User: The target is a PepSY domain-containing protein from Rhodospirillales, possibly just one domain: MQPSALFLSLFLAAAPSAMADSISQDEAREAVKKGDIRPLSDAIAKAESAYQGHLLDAELEREDGKYVYEIKIMTKEGWRRKLYLDAQTLDILKEKAKPPQQKSDSDKKGK

The starting minibinder is: QLLRWFRDPRVYRRTFQRALRLADRFFPDVSDRELGEVIREQFREARRRGLYAEDEVELFRIIFRRVVEVLEARQAQ

Co-folded model of the target and the binder:
């Protein structure tokens, strides 16, 4: 007699979150209150310790059911780095870097 | 060179607005009035302590790190 197992399977299948969703204020608040994600101060500290730099911006997103901190920092050398941190573990998932002086004078005239 | 931010209202306004926007994103339960009060207090504290920033990036970091610490401490109650 296995009626309960079938019902549990249906509940799990109904759990997938929407993909490409921007995170709402209510969703972020609930995730932090549940302890599903680390506090913002921890994410900032992780990003700054990985580079000797200063916070420029932070954002919390949900991608494919995972919460991700996007932390932008400016290094002492003038590089802008964007770190993508797993919001539950603070592991660095990926990063992007932009060199100092993103624009140059040559771009103004089509050079 | 050290930024004398407390003498330039444009630097203050840009940093305040950035801190408010970012704090509102991460602390939506806190009213705009309370967020503004917390941010203003961090500027006052930095001025009282004679903290100068190297540039606007460092100023924002100093202010916002303190704002986050205060707000997270309030939430941990």
């Amino acid at each position: 007699m296995q009626p309960s197992a079938l019902f549990l399977s249906l509940f799990l299948a109904a759990a997938p979150s929407a993909m490409a969703d921007s995170i709402s204020q209510d969703e972020a608040r609930e995730a932090v209150k549940k302890g599903d994600i680390r506090p913002l101060s921890d994410a900032i500290a992780k990003a700054e310790s990985a580079y000797q730099g200063h916070l420029l911006d932070a954002e919390l997103e949900r991608e494919d059911g995972k919460y991700v901190y996007e932390i932008k920092i400016m290094t002492k050398e003038g590089w802008r780095r964007k770190l993508y941190l797993d919001a539950q573990t603070l592991d660095i998932l990926k990063e992007k870097a932009k060199p100092p002086q993103q624009k140059s004078d040559s771009d103004k005239k089509g050079k | 060179q050290l930024l004398r931010w407390f003498r330039d209202p444009r630097v203050y306004r840009r940093t305040f607005q950035r801190a408010l926007r970012l704090a509102d994103r991460f602390f939506p339960d806190v009213s705009d009035r309370e967020l503004g009060e917390v941010i203003r207090e961090q500027f006052r504290e930095a001025r009282r302590r004679g903290l100068y920033a190297e540039d606007e990036v460092e100023l924002f970091r100093i202010i916002f790190r303190r704002v986050v610490e205060v707000l997270e401490a309030r939430q941990a109650q």

Where do they meet?

Advisor: The site includes the target's strand residues His54 to Leu60 and helical residues such as Leu40, Ser41 and Glu48. The binder faces it with helices 1 and 3 and a loop. Every structure and binding outcome here comes from computation, not experiment.

User: The first mutant changes the binder's phenylalanine 26 to valine and glutamate 58 to glutamine. Phe26 touches the target's Leu40, Ala58, Glu59, Leu60 and Tyr69, and Glu58 touches target His54. What happens?

Advisor: The pair is predicted to be strongly deleterious, with no reliable pose. Valine may underfill the ring's largely hydrophobic site, though either mutation could be responsible.

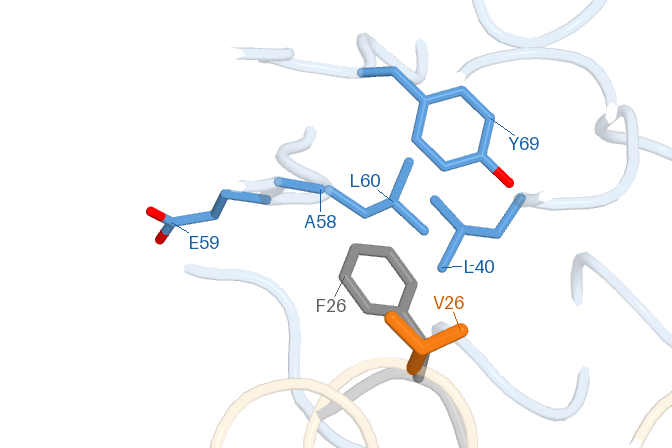
Phenylalanine 26 to valine, overlaid on the earlier pose near target Leu40, Ala58 and Leu60, with the old side chain gray, the new orange and target residues blue. These views use one predicted model apiece and draw its polar contacts as dashes; the text follows the consensus of the predictions, so the two can differ.

User: What about phenylalanine 60 to threonine? The ring lies against target Leu55 and Leu56.

Advisor: It comes out far behind in the prediction, and its placement is uncertain. Small, polar threonine probably cannot cover those leucines.

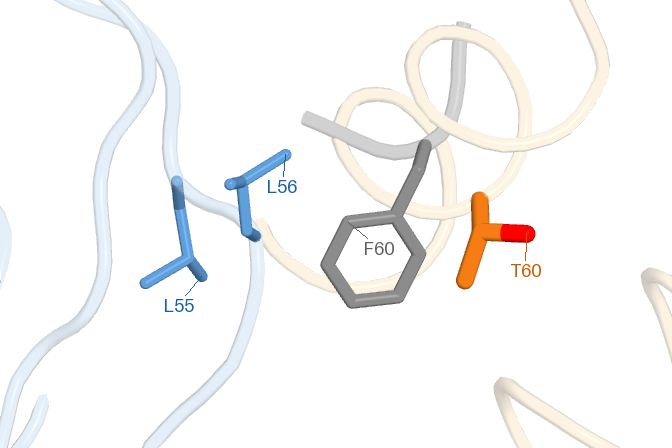
Phenylalanine 60 to threonine, with target Leu55 and Leu56.

User: And aspartate 24 to lysine with glutamate 69 to leucine? Neither original residue steadily contacts the target.

Advisor: This is predicted to be beneficial and becomes the running best. Lys24 makes no steady contact and Leu69 grazes target Ser41, while the binder's Phe26 loses target Tyr69 and its Phe64 loses target Leu40. These contacts don't explain the gain, and neither mutation can be credited alone.

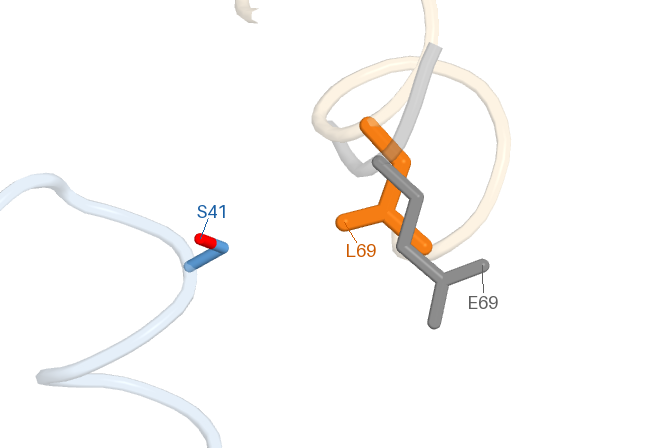
Glutamate 69 to leucine, with target Ser41.

User: How does phenylalanine 60 to leucine do? The ring now rests on target Leu55.

Advisor: The prediction puts it far behind. Leucine only brushes target Leu55 and Leu56, and other contacts shift. Hydrophobicity alone seems insufficient without a broad ring.

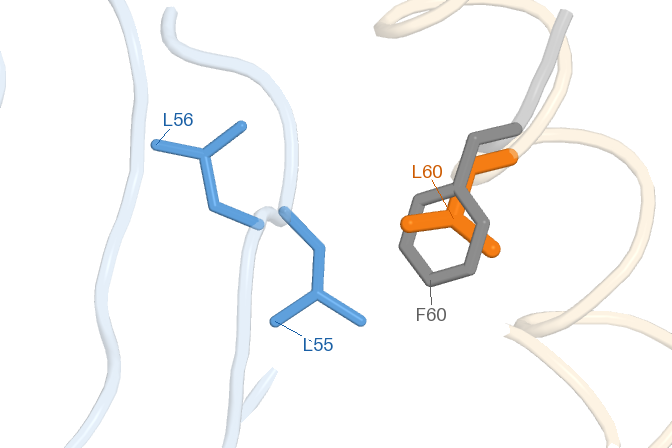
Phenylalanine 60 to leucine, with target Leu55 and Leu56.

User: Take glutamate 72 to alanine. Glu72 hydrogen-bonds to the backbone of target Leu40 and Ser41, and to the serine's side chain.

Advisor: A strongly deleterious effect is predicted, and no dependable pose emerges. The carboxylate probably caps the start of that target helix, which a methyl group cannot do.

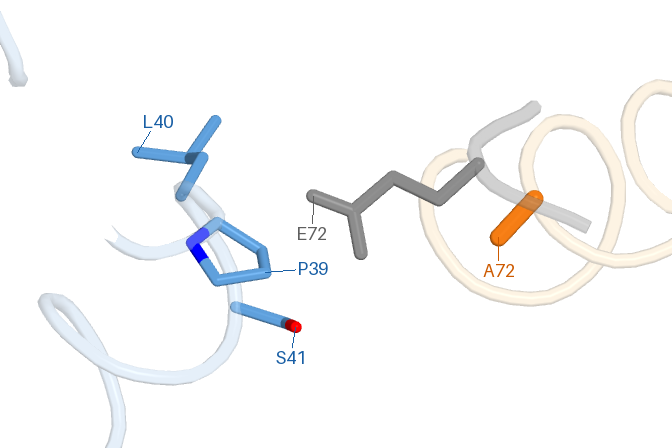
Glutamate 72 to alanine, with target Pro39, Leu40 and Ser41.

User: What of phenylalanine 26 to tyrosine with phenylalanine 64 to leucine? Phe26 touches target Leu40, Ala58 and Glu59, and Phe64 touches target Leu55.

Advisor: Together they come out far behind in the prediction, without a convincing pose. The hydroxyl may fit poorly, the leucine may leave a gap, or both.

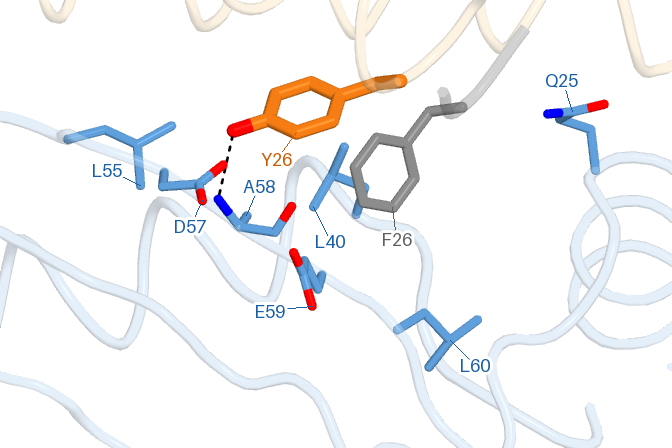
Phenylalanine 26 to tyrosine, with target residues including Leu40, Ala58 and Glu59.

User: And phenylalanine 60 to tryptophan, replacing the ring on target Leu55?

Advisor: It is predicted to be deleterious, though less so than threonine or leucine. Tryptophan keeps that contact and hydrogen-bonds to Leu55's backbone, but the binder's Arg65 loses its salt bridge to target Glu48. The bulkier ring may nudge helix 3 aside.

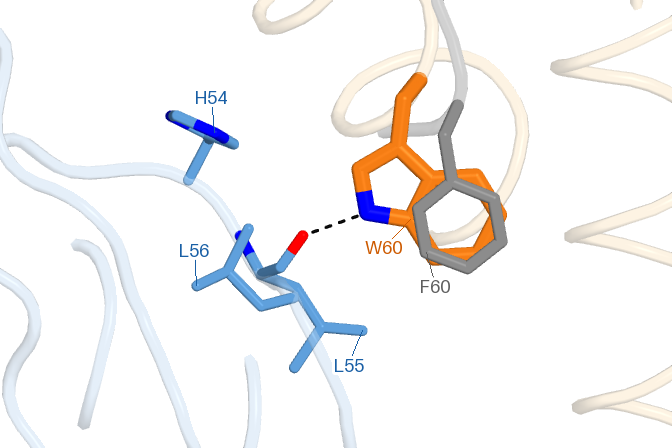
Phenylalanine 60 to tryptophan, with target His54, Leu55 and Leu56.

User: In the binder's loop, Pro28 touches target Gln25. What does proline 28 to glycine do?

Advisor: It comes out ahead in the prediction and joins the running best. Glycine hardly reaches Gln25, so the gain may come from a more flexible loop.

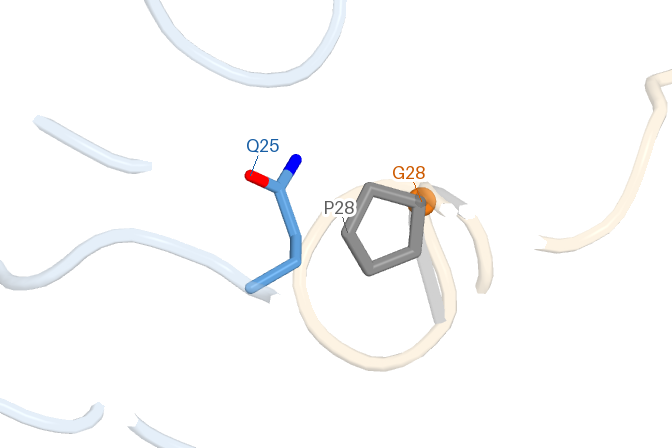
Proline 28 to glycine near target Gln25, with the old binder overlaid on the new pose.

User: How about leucine 22 to phenylalanine? Leu22 lightly touches target Asp57 and Ala58.

Advisor: This is predicted to be highly deleterious, although the ring meets target Leu56 and Asp57. It may be too bulky to sit well against the strand.

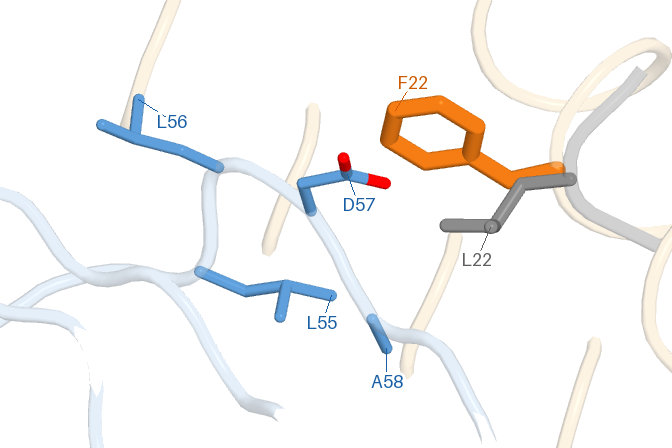
Leucine 22 to phenylalanine, with target Leu55 through Ala58.

User: And arginine 61 to leucine? Arg61 touches target His54 and forms a salt bridge with target Glu48.

Advisor: The mutant falls far behind in the prediction. Leucine touches both residues but cannot form the salt bridge. Its branched, greasy side chain may sit awkwardly between these polar neighbors.

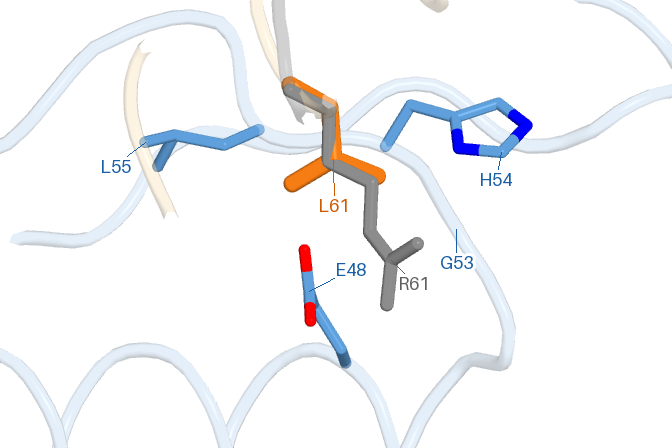
Arginine 61 to leucine, with target Glu48, His54 and Leu55.

User: Consider leucine 22 to alanine with glutamate 72 to valine. Leu22 skims target Asp57 and Ala58, while Glu72 hydrogen-bonds to target Leu40 and Ser41.

Advisor: The predicted effect is severely deleterious, leaving no trustworthy pose. Valine, like alanine at 72, cannot make those bonds, which may suffice as an explanation. Ala22's own effect is unknown.

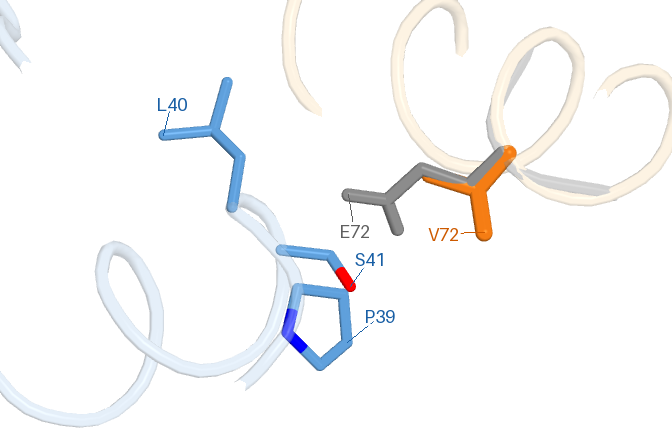
Glutamate 72 to valine, overlaid on the earlier pose near target Pro39, Leu40 and Ser41.

User: What about arginine 18 to methionine with glutamine 75 to alanine? Arg18 hydrogen-bonds to target Leu56's backbone, and Gln75 touches target Arg29.

Advisor: They come out behind in the prediction. Neither replacement holds a steady contact. Losing the hydrogen bond is a plausible cause, but Gln75 may matter too.

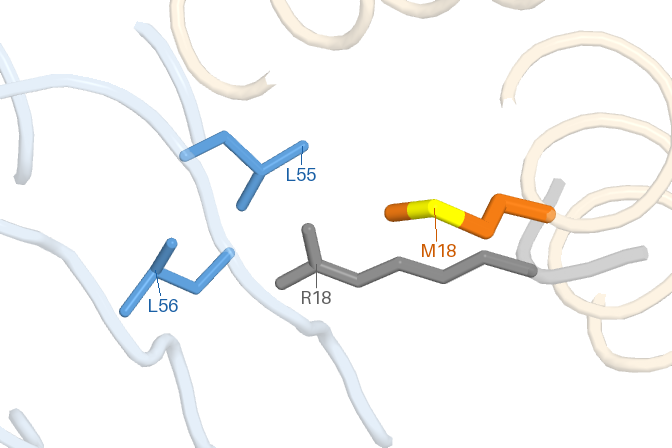
Arginine 18 to methionine, with target Leu55 and Leu56.

User: And leucine 22 to arginine, where leucine grazes target Asp57 and Ala58?

Advisor: It is predicted to be strongly deleterious, with no clear docking position. Despite the nearby acid, arginine may, like phenylalanine, need too much room.

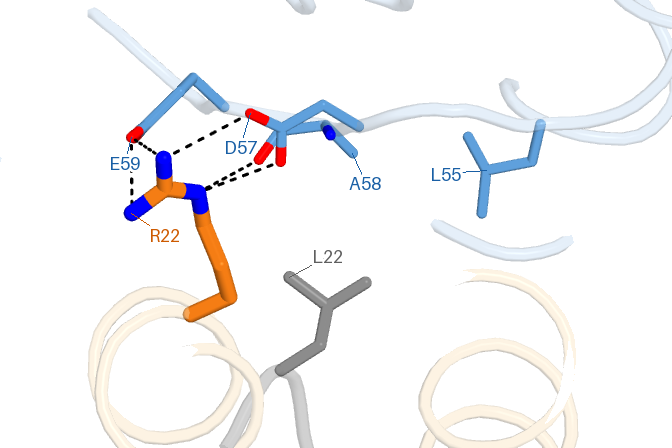
Leucine 22 to arginine, with target Asp57, Ala58 and Glu59.

User: How does glutamate 58 to aspartate fare with phenylalanine 60 to tryptophan? The originals touch target His54 and Leu55, respectively.

Advisor: The prediction places the pair behind. The shorter aspartate scarcely reaches His54, and tryptophan again hydrogen-bonds to Leu55's backbone. Tryptophan trails on its own too, so aspartate's contribution is unclear.

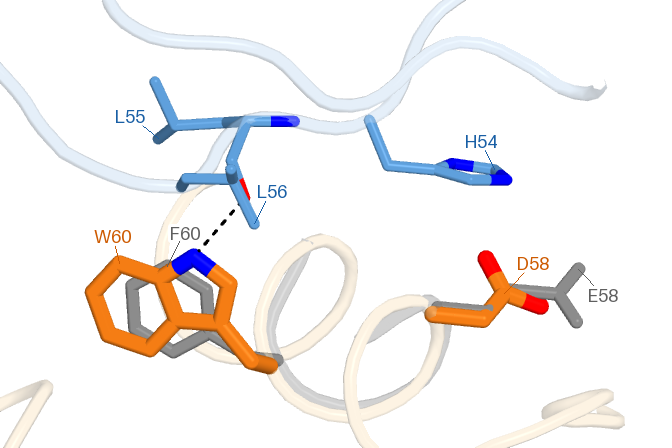
Glutamate 58 to aspartate and phenylalanine 60 to tryptophan, with target His54, Leu55 and Leu56.

User: What about arginine 61 to alanine, at the residue touching target His54 and salt-bridging target Glu48?

Advisor: This is predicted to be beneficial and enters the running best. Ala61 sits against target His54 and Leu55. The binder's Val57, Phe60 and Phe64 gain contacts with target Met74, Leu56 and Ile44, respectively. A small residue probably lets helix 3 settle closer, suggesting that leucine's problem is shape more than the lost salt bridge.

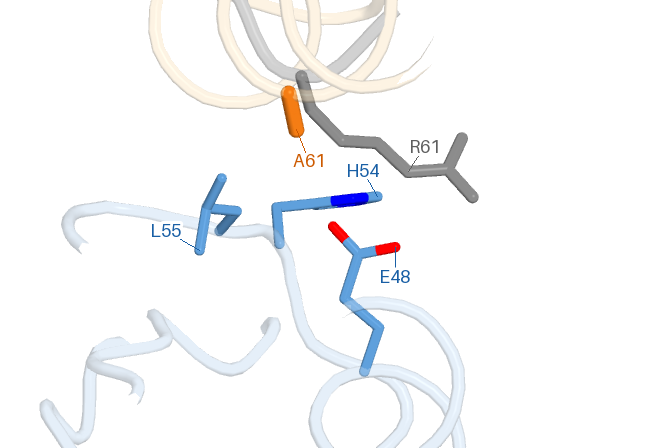
Arginine 61 to alanine, with target Glu48, His54 and Leu55.

User: And aspartate 29 to histidine with phenylalanine 60 to leucine? Asp29 forms a salt bridge with target Arg29, and Phe60 covers target Leu55 and Leu56.

Advisor: This mutant comes out behind in the prediction. Histidine touches Arg29 without the salt bridge, and leucine only brushes the target's leucines. Leucine at 60 is unfavorable alone, so histidine cannot be singled out.

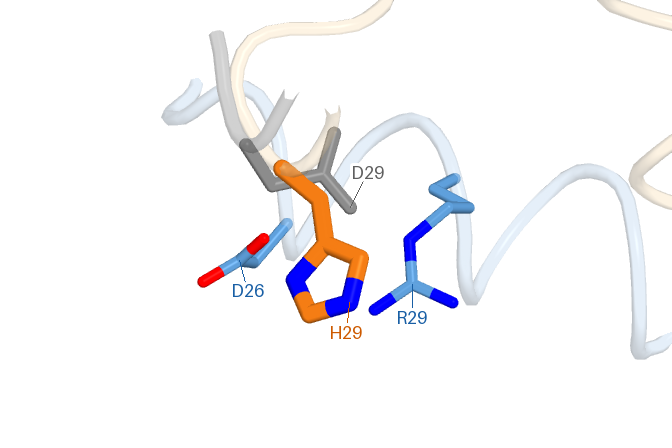
Aspartate 29 to histidine, with target Asp26 and Arg29.

User: Which design is best overall?

Advisor: The one carrying Lys24, Gly28, Ala61 and Leu69 comes out far ahead of the start in the prediction, with a confidently modelled interface. Its sequence is: QLLRWFRDPRVYRRTFQRALRLAKRFFGDVSDRELGEVIREQFREARRRGLYAEDEVELFAIIFRRVVLVLEARQAQ

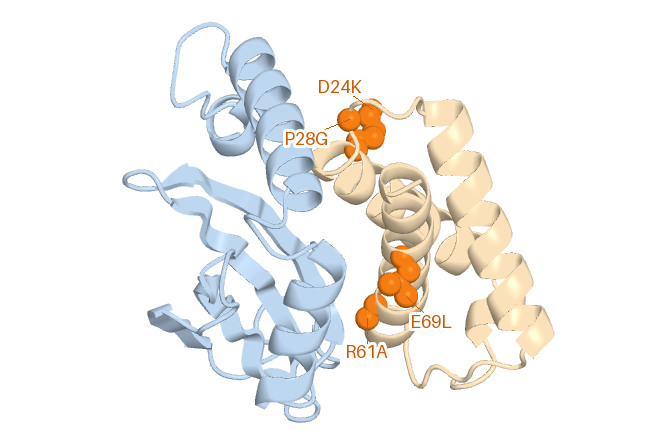
The final complex, with the target pale blue, the binder pale orange and side chains that differ from the start as orange spheres.

User: What does this target want from a binder?

Advisor: The predictions favor phenylalanine at binder position 60, over target Leu55 and Leu56, and glutamate at 72, bonding to target Leu40 and Ser41. They also favor keeping Phe26 and Phe64 against the hydrophobic surface around target Leu40, and Arg18 at the strand's backbone, though these are changed only in paired mutations. The binder's Arg25 and Asp29 form modelled salt bridges with target Asp57 and Arg29, whose individual worth is untested.

Elsewhere, the predictions favor tiny alanine at binder position 61, flexible glycine at 28, medium-sized leucine at 22, and Lys24 with Leu69 as a pair. They argue against smaller or bulkier residues at 60, nonpolar ones at 72, large ones at 22, and leucine at 61.